Researcher: The target is bacterial ribose 5-phosphate isomerase B.

Target sequence: MKIAIANDQGGFKFREELLRFLKHHKHQPIDCGSVYEESVDYPDHAIEAIDMVLNGNADRAILICGTGIGMSIIANRFQGIRATLAYNKKVAKLSREHNNANVLCLGGRQFNSVQMLLIVDAWLTTEFSKEKRHKRRLKKIEKYAMI

Starting minibinder: QLDELLEELLSYLSDPDEAEALIWAAFDILKEIIEDDDEDSEEVQEYLEKFAKYFESMLDKIEEEEEEQ

Co-folded model of the target and the binder:
Amino acid sequence: MKIAIANDQGGFKFREELLRFLKHHKHQPIDCGSVYEESVDYPDHAIEAIDMVLNGNADRAILICGTGIGMSIIANRFQGIRATLAYNKKVAKLSREHNNANVLCLGGRQFNSVQMLLIVDAWLTTEFSKEKRHKRRLKKIEKYAMI
Amino acid sequence: QLDELLEELLSYLSDPDEAEALIWAAFDILKEIIEDDDEDSEEVQEYLEKFAKYFESMLDKIEEEEEEQ
Repeated sequence: MKIAIANDQGGFKFREELLRFLKHHKHQPIDCGSVYEESVDYPDHAIEAIDMVLNGNADRAILICGTGIGMSIIANRFQGIRATLAYNKKVAKLSREHNNANVLCLGGRQFNSVQMLLIVDAWLTTEFSKEKRHKRRLKKIEKYAMI
Repeated sequence: QLDELLEELLSYLSDPDEAEALIWAAFDILKEIIEDDDEDSEEVQEYLEKFAKYFESMLDKIEEEEEEQ
């Protein structure tokens, strides 16, 4: 899969591990930065990764800030984005199975890299269940977001 | 433990590509061990913290060696 990656300084330490992990698992990471360890405004990099998903240039995105909360807020402002803040493997799996999440938000200060990669692996390898109740609820989300 | 085995095997490797392949193989083994719903246990979380420090240190060393090549 093509996977857009965005971080601020709170997610910077995981960049290389995540990029190496994605390449090892035969994904195509699209690095939206920040590529330097510096204080940045997370929406600036998040919007680049979000645009990649909305334009079809990436299949999914992974957004990392200090807590992941801000990344989930900005991502879910965009119609067609289903962003999930996941603090464990179980939530990451459910976000795929039930919600067809196309964006994963992570708190870079909340995990070590192994914990983060376990969450990412579970999220990337879990399929949407396609059950009627989940499809119906997703259609309602899109319906109400058009207001 | 997996971190002790990884440390021993990595001490025999000088090639960054071989060292990285071993680290990802160790990650895959760890993933298999944890998937039996033990993820939330305090014992597992303590082990993950110990392994992660070693894992991150080894990836940093590999990155430095690649830059020297």

Modeller: Every structure and binding outcome here is computed, not measured.

Researcher: How do the binder mutations p.Ala52Ser, p.Glu56Asp and p.Leu59Phe affect the favourability of binding?

Modeller: It is predicted to go up, making this mutant the reference. In helix 3, Phe59 reaches target Arg20 as well as Glu17, and binder Phe55 also settles against Glu17. Ser52 still rests on target Asn112 and Val114. The shorter Asp56 keeps a hydrogen bond to target Ser113 but loses the one to its backbone and nears Glu17's negative charge. Broader aromatic packing may outweigh that cost.

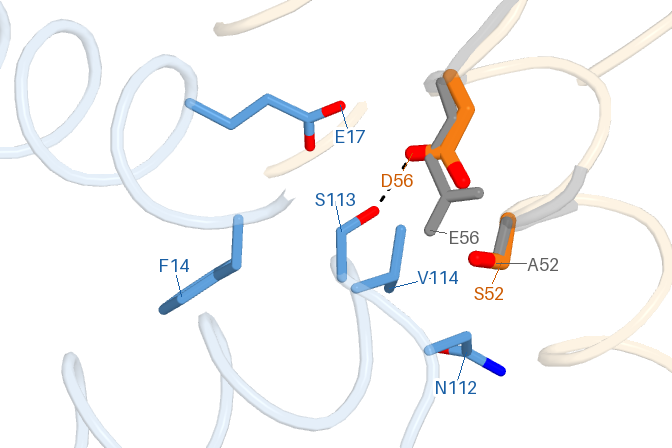
Binder p.Glu56Asp and p.Ala52Ser, old side chains gray and new orange, with target Glu17, Asn112, Ser113 and Val114 in blue. Here and below, any dashes link polar atoms that lie close in one sampled model; the discussion ignores those that don't recur across predictions.

Researcher: What is your best estimate for p.Leu30Ile, p.Glu49Ile and p.Asp56His?

Modeller: Weaker binding, by this estimate. His56 trades the hydrogen bond to target Ser113 for one to Glu17. Position 30 loses its faint touch on target Val114, and position 49 still only brushes target Asn112. Removing the repulsion at 56 seems insufficient, though any of the three could be responsible.

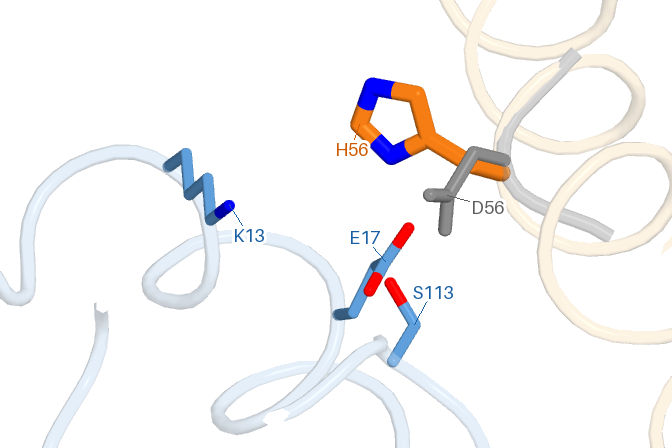
Binder p.Asp56His with target Lys13, Glu17 and Ser113.

Researcher: Do p.Glu39His, p.Asp56Met and p.Glu63Met strengthen or weaken the complex?

Modeller: They weaken it in the prediction. Met56 and Met63 lie against target Glu17 and Glu16 without the former repulsion, but the bond to target Ser113 goes. In the loop, His39 rests on target Asn88, where glutamate hovered near Lys89 and Lys90. Those lysines may prefer an acidic neighbour.

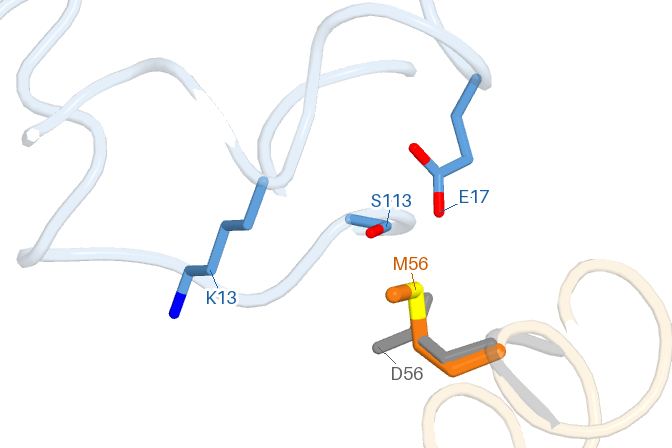
Binder p.Asp56Met with target Lys13, Glu17 and Ser113.

Researcher: What happens to binding with p.Leu10Val, p.Phe55Tyr and p.Lys61Arg?

Modeller: Predicted binding is about the same, so the reference stays. Tyr55 keeps the ring's contacts, adds target Ser113 and hydrogen-bonds to target Glu17. However, binder Ser52 loses its packing and Asp56 its hydrogen bond, perhaps cancelling the gain. Positions 10 and 61 lie off the interface.

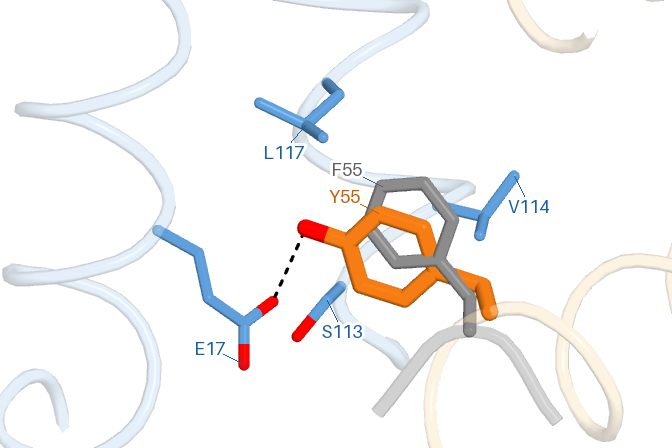
Binder p.Phe55Tyr with target Glu17, Ser113, Val114 and Leu117.

Researcher: Would p.Phe51Ile and p.Glu66Ile strengthen, weaken or preserve binding?

Modeller: Weaken it, by this estimate. Phe51 sits against target Val114, which the smaller isoleucine only grazes. Ile66 cannot make glutamate's salt bridge to target Arg20. Either loss could matter.

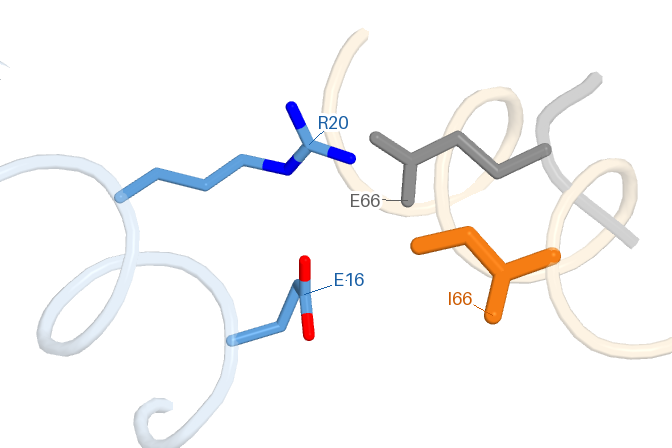
Binder p.Glu66Ile with target Glu16 and Arg20, the old binder laid onto the new pose.

Researcher: Is the complex stronger or weaker with p.Phe27Val and p.Leu48Phe?

Modeller: Far weaker in the prediction, with no reliable placement of the binder. In the reference, Phe27 of helix 2 covers a hydrophobic patch of target Phe21, Leu117 and Leu118, while Leu48 skims the area around target Val114. Valine may leave that patch underfilled, and a ring at 48 may crowd its edge.

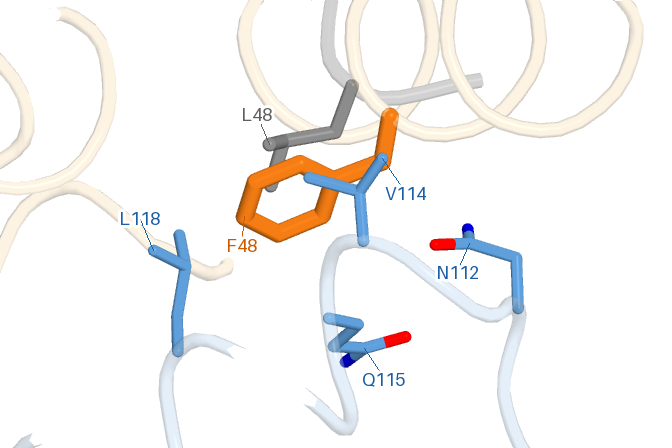
Binder p.Leu48Phe with target Asn112, Val114, Gln115 and Leu118.

Researcher: How is binding affected by p.Glu35Ala and p.Phe59Met?

Modeller: It is predicted to be essentially unaffected, and the reference stands. Position 35 is marginal to target Lys89 either way. Met59 keeps contact with target Glu17 but not Arg20, suggesting that a long nonpolar side chain can stand in for the ring.

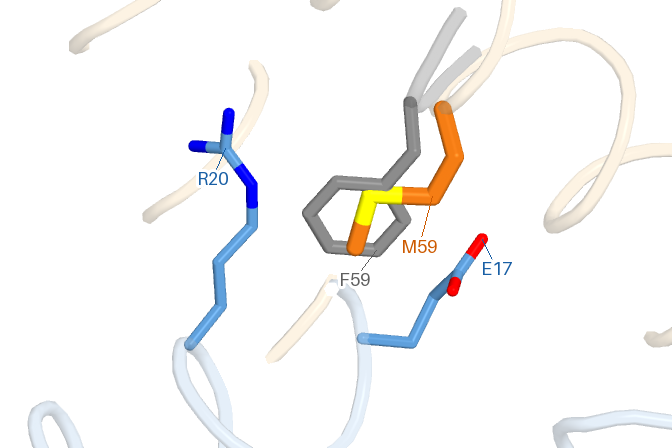
Binder p.Phe59Met with target Glu17 and Arg20.

Researcher: What is your estimate for p.Ile33Ala, p.Asp37Leu and p.Phe55Tyr?

Modeller: Stronger predicted binding, and this becomes the reference. Tyr55 again bonds to target Glu17, and Ser52 again loses packing. This time binder Asp56 keeps its hydrogen bond and escapes Glu17's repulsion, while binder Glu39 bonds to the backbone of target Lys89. Positions 33 and 37 make no lasting contact but may act indirectly. Since the earlier Tyr55 mutant is neutral, tyrosine cannot take sole credit.

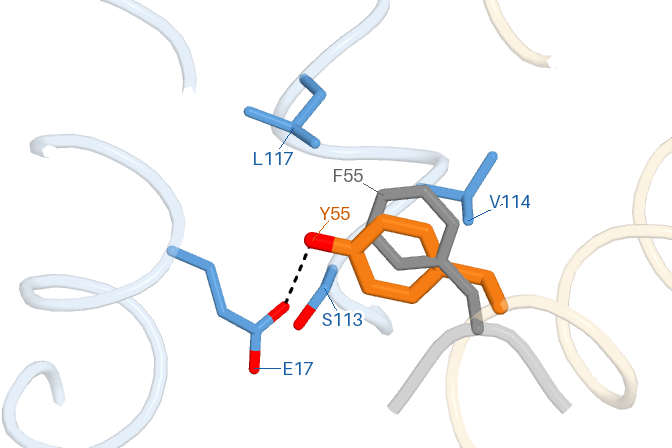
Binder p.Phe55Tyr with target Glu17, Ser113, Val114 and Leu117.

Researcher: Do p.Glu63Tyr and p.Glu65Leu strengthen or weaken the complex?

Modeller: They strengthen it greatly in the prediction, and both carry forward. Neither glutamate engages the target in the reference. Tyr63 only brushes target Glu16, Glu17 and Arg20, and Leu65 stays clear, so contacts hardly explain so large a gain. Shedding negative charge near the target's glutamates may contribute.

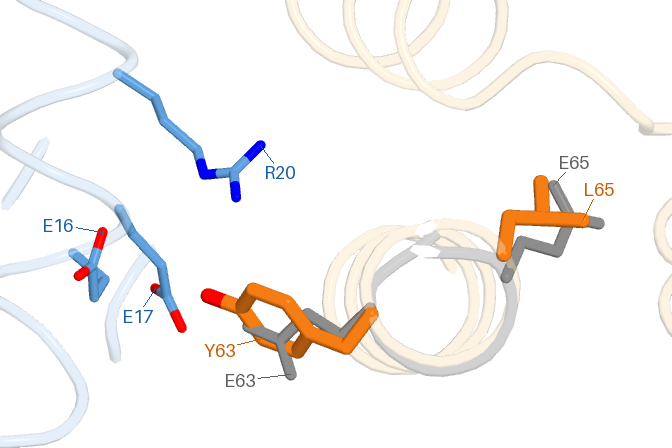
Binder p.Glu63Tyr and p.Glu65Leu with target Glu16, Glu17 and Arg20.

Researcher: How does favourability change with p.Leu30Tyr and p.Phe59Thr?

Modeller: It is predicted to fall sharply. Tyr30 meets target Val114 more fully than leucine does, but Thr59 loses both target Glu17 and Arg20. Threonine is short and a poorer helix former than phenylalanine or methionine, making it a likely suspect, though Tyr30's bulk could also hurt.

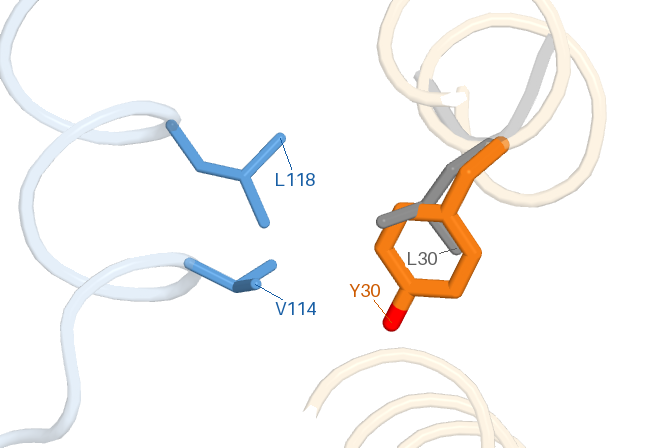
Binder p.Leu30Tyr with target Val114 and Leu118.

Researcher: Would p.Lys31Leu and p.Ser52Tyr strengthen, weaken or preserve binding?

Modeller: Roughly preserve it, by this estimate, so neither is kept. Leu31 still touches target Asp121 but gives up the salt bridge. Tyr52 swaps serine's hydrogen bond to target Asn112 for one to Lys13, and leans on Asn112 and Val114. The changes may offset each other.

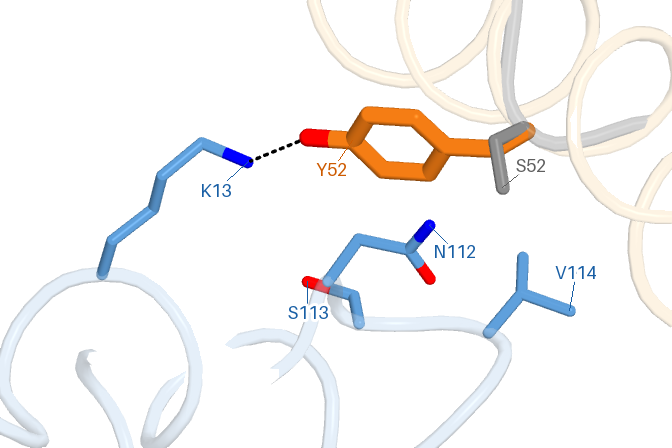
Binder p.Ser52Tyr with target Lys13, Asn112, Ser113 and Val114.

Researcher: Do p.Phe27Trp and p.Leu48Phe make the complex stronger or weaker?

Modeller: Weaker, as modelled. Trp27 keeps the hydrophobic patch and extends to target Asp121. Phe48 presses on target Leu118, while binder Ile34 loses contact with that residue, so the larger rings may crowd it out. Both Phe48 mutants also change position 27, so the effects cannot be separated.

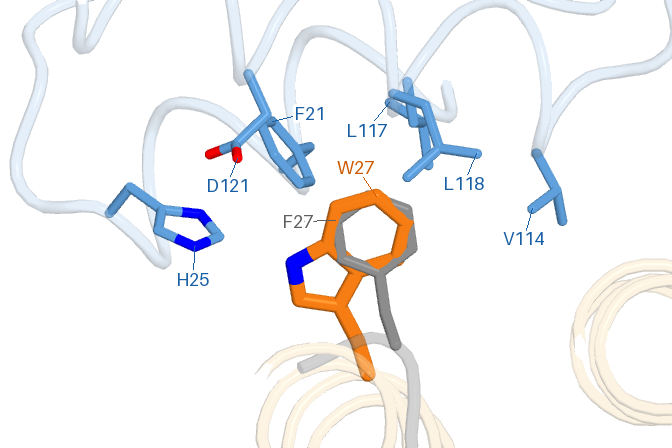
Binder p.Phe27Trp with target Phe21, Val114, Leu117, Leu118 and Asp121.

Researcher: How is binding affected by p.Trp24Glu and p.Glu39Pro?

Modeller: Predicted favourability drops steeply, and the binder's position becomes uncertain. In the reference, Trp24 spans target Arg20, Phe21, His24 and Leu117, a broad surface that a charged glutamate would cover poorly. Proline at 39 removes the glutamate bonded to target Lys89's backbone and restricts the loop. Either could unseat the binder.

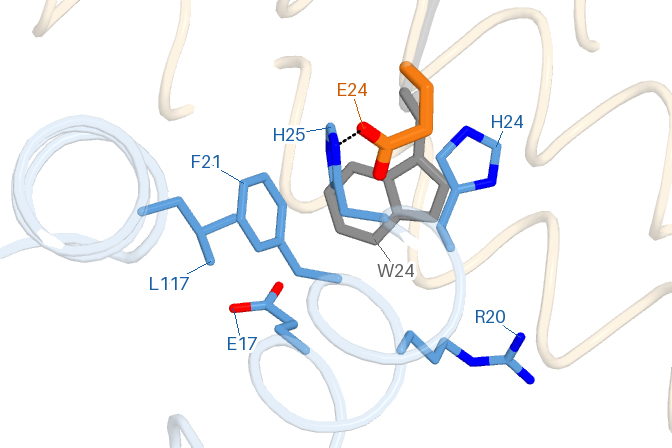
Binder p.Trp24Glu with target Arg20, Phe21, His24 and Leu117.

Researcher: Could you estimate the effect of p.Ser14Asn and p.Ala26Gly?

Modeller: Binding strengthens, by this estimate, giving a new reference. Neither position, in a loop and helix 2 respectively, holds onto the target before or after. The contacts leave this gain unexplained.

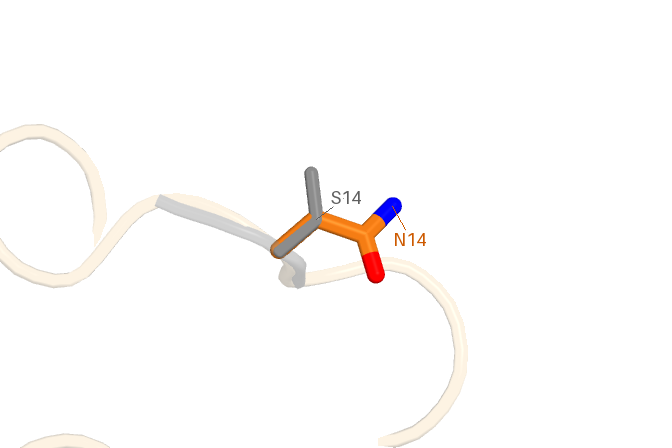
Binder p.Ser14Asn, with no target residue close enough to be drawn.

Researcher: Do p.Glu39Arg, p.Phe51Ile and p.Tyr63Arg strengthen or weaken the complex?

Modeller: They are predicted to weaken it greatly. Arg39 loses the backbone hydrogen bond and puts positive charge beside target Lys89. Ile51 again scarcely reaches target Val114, and binder Tyr55 parts from target Glu17 and Ser113. Arg63 turns tyrosine's contact with target Glu16 into a salt bridge, which apparently cannot compensate.

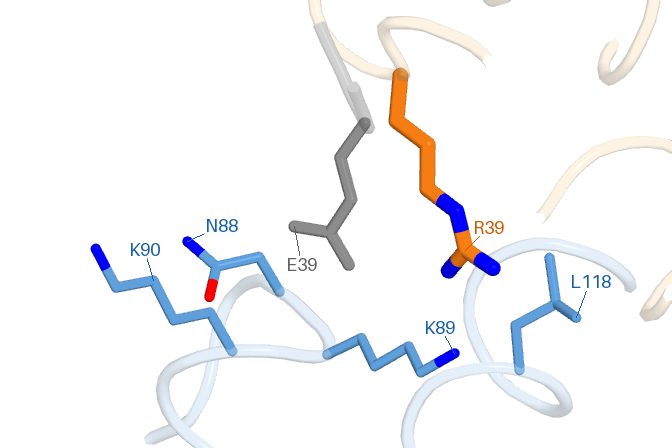
Binder p.Glu39Arg with target Asn88, Lys89 and Lys90.

Researcher: What do p.Ile34Met and p.Glu66Ala do to favourability?

Modeller: It goes down in the prediction. Met34 touches target Leu118 as isoleucine does, but Ala66 gives up the salt bridge to target Arg20, and binder Asp56 loses the one it now makes with target Lys13. Those lost charge pairs are the likelier cause.

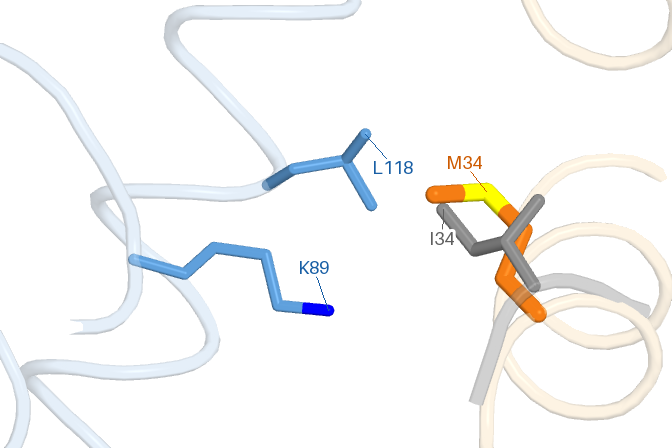
Binder p.Ile34Met with target Lys89 and Leu118.

Researcher: What is your estimate for p.Glu39Arg, p.Phe59His and p.Glu66Val?

Modeller: Much weaker predicted binding. Arg39 moves from target Lys89 to Asn88. His59 gains a hydrogen bond to target Glu17 but no longer covers Arg20, and Val66 leaves that arginine too. Binder Asp56 again loses target Lys13. Several anchors go together, so no single mutation takes the blame.

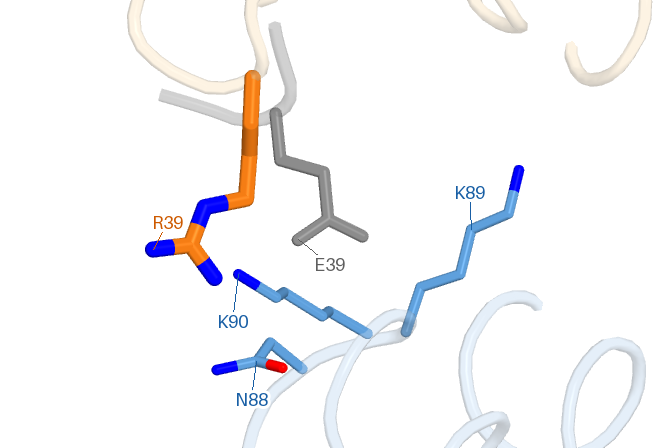
Binder p.Glu39Arg with target Asn88, Lys89 and Lys90.

Researcher: Is the complex stronger or weaker with p.Leu48Ile, p.Asp56Thr and p.Tyr63Pro?

Modeller: Weaker, as modelled. Ile48 sits more closely on target Val114 and Leu118 than leucine does. But Thr56 forfeits the salt bridge to target Lys13, and Pro63 leaves target Glu16 and may disrupt helix 3. These costs probably outweigh the closer fit.

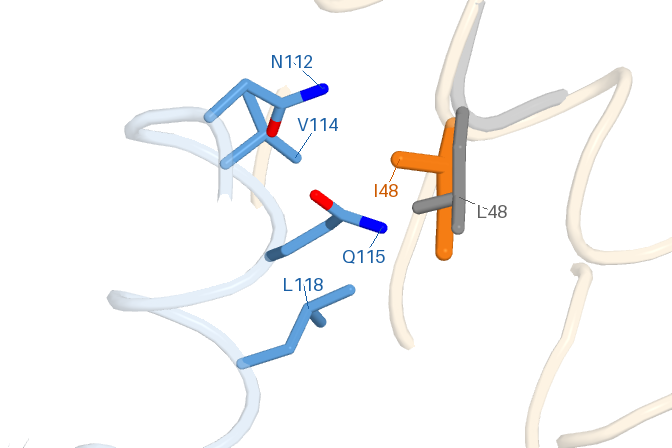
Binder p.Leu48Ile with target Asn112, Val114, Gln115 and Leu118.

Researcher: How is binding affected by p.Leu48Val, p.Met58Ser and p.Glu67Ala?

Modeller: Predicted favourability goes up, and this mutant becomes the reference. Val48 nestles against target Val114, which leucine only skims, and binder Glu39 adds a hydrogen bond to target Lys90's backbone. A compact branched side chain may fit better here, though positions 58 and 67, both off the interface, could contribute.

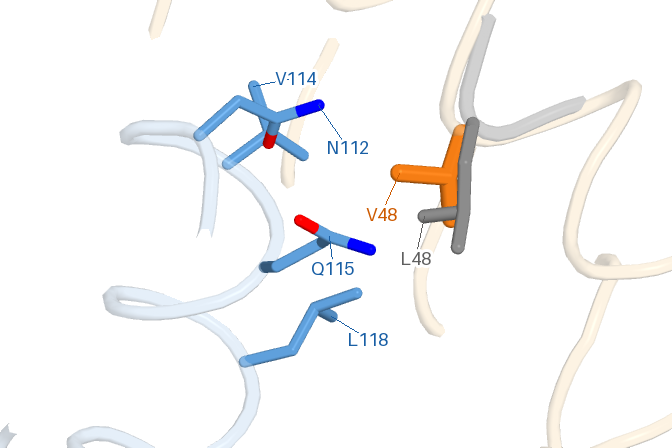
Binder p.Leu48Val with target Asn112, Val114, Gln115 and Leu118.

Researcher: Which design is best overall?

Modeller: That last mutant, predicted to bind far better than the start, with a confidently modelled interface.

Final sequence: QLDELLEELLSYLNDPDEAEALIWAGFDILKEAIEDLDEDSEEVQEYVEKFSKYYDSSFDKIYELEAEQ

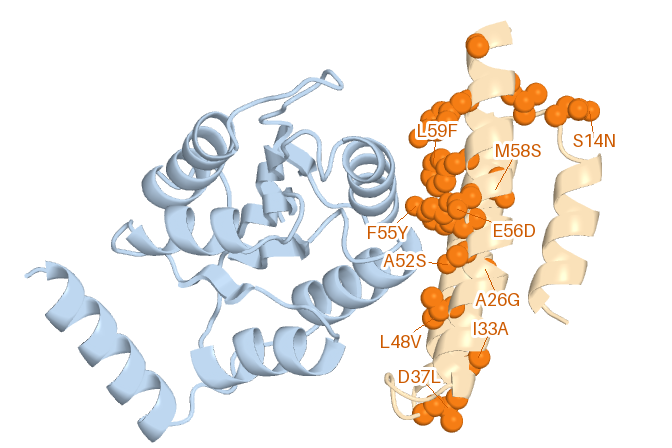
The final complex, target pale blue and binder pale orange, with side chains that differ from the start as orange spheres.

Researcher: What does this target want from a binder?

Modeller: The predictions favour a hydrophobic centre. Binder Trp24 and Phe27 cover the target's surface around Phe21, Leu117 and Leu118, flanked by binder Ile34. Binder Val48, Phe51 and Tyr55 gather around target Val114, with Tyr55 also bonding to target Glu17. Binder position 59 suits phenylalanine or perhaps methionine, and position 63 suits tyrosine.

Around that centre, they favour complementary charges: binder Glu20 and Glu66 with target Arg20, binder Asp56 with target Lys13, and binder Glu39 by target Lys89 and Lys90. Binder Lys31 pairs with target Asp121 but appears more replaceable.

They disfavour replacing the aromatics at binder positions 24, 27, 51 and 59 with small or polar residues, enlarging 27 and 48 together, and losing the acids at 39, 56 or 66. Every mutant combines mutations, so these preferences remain inferences.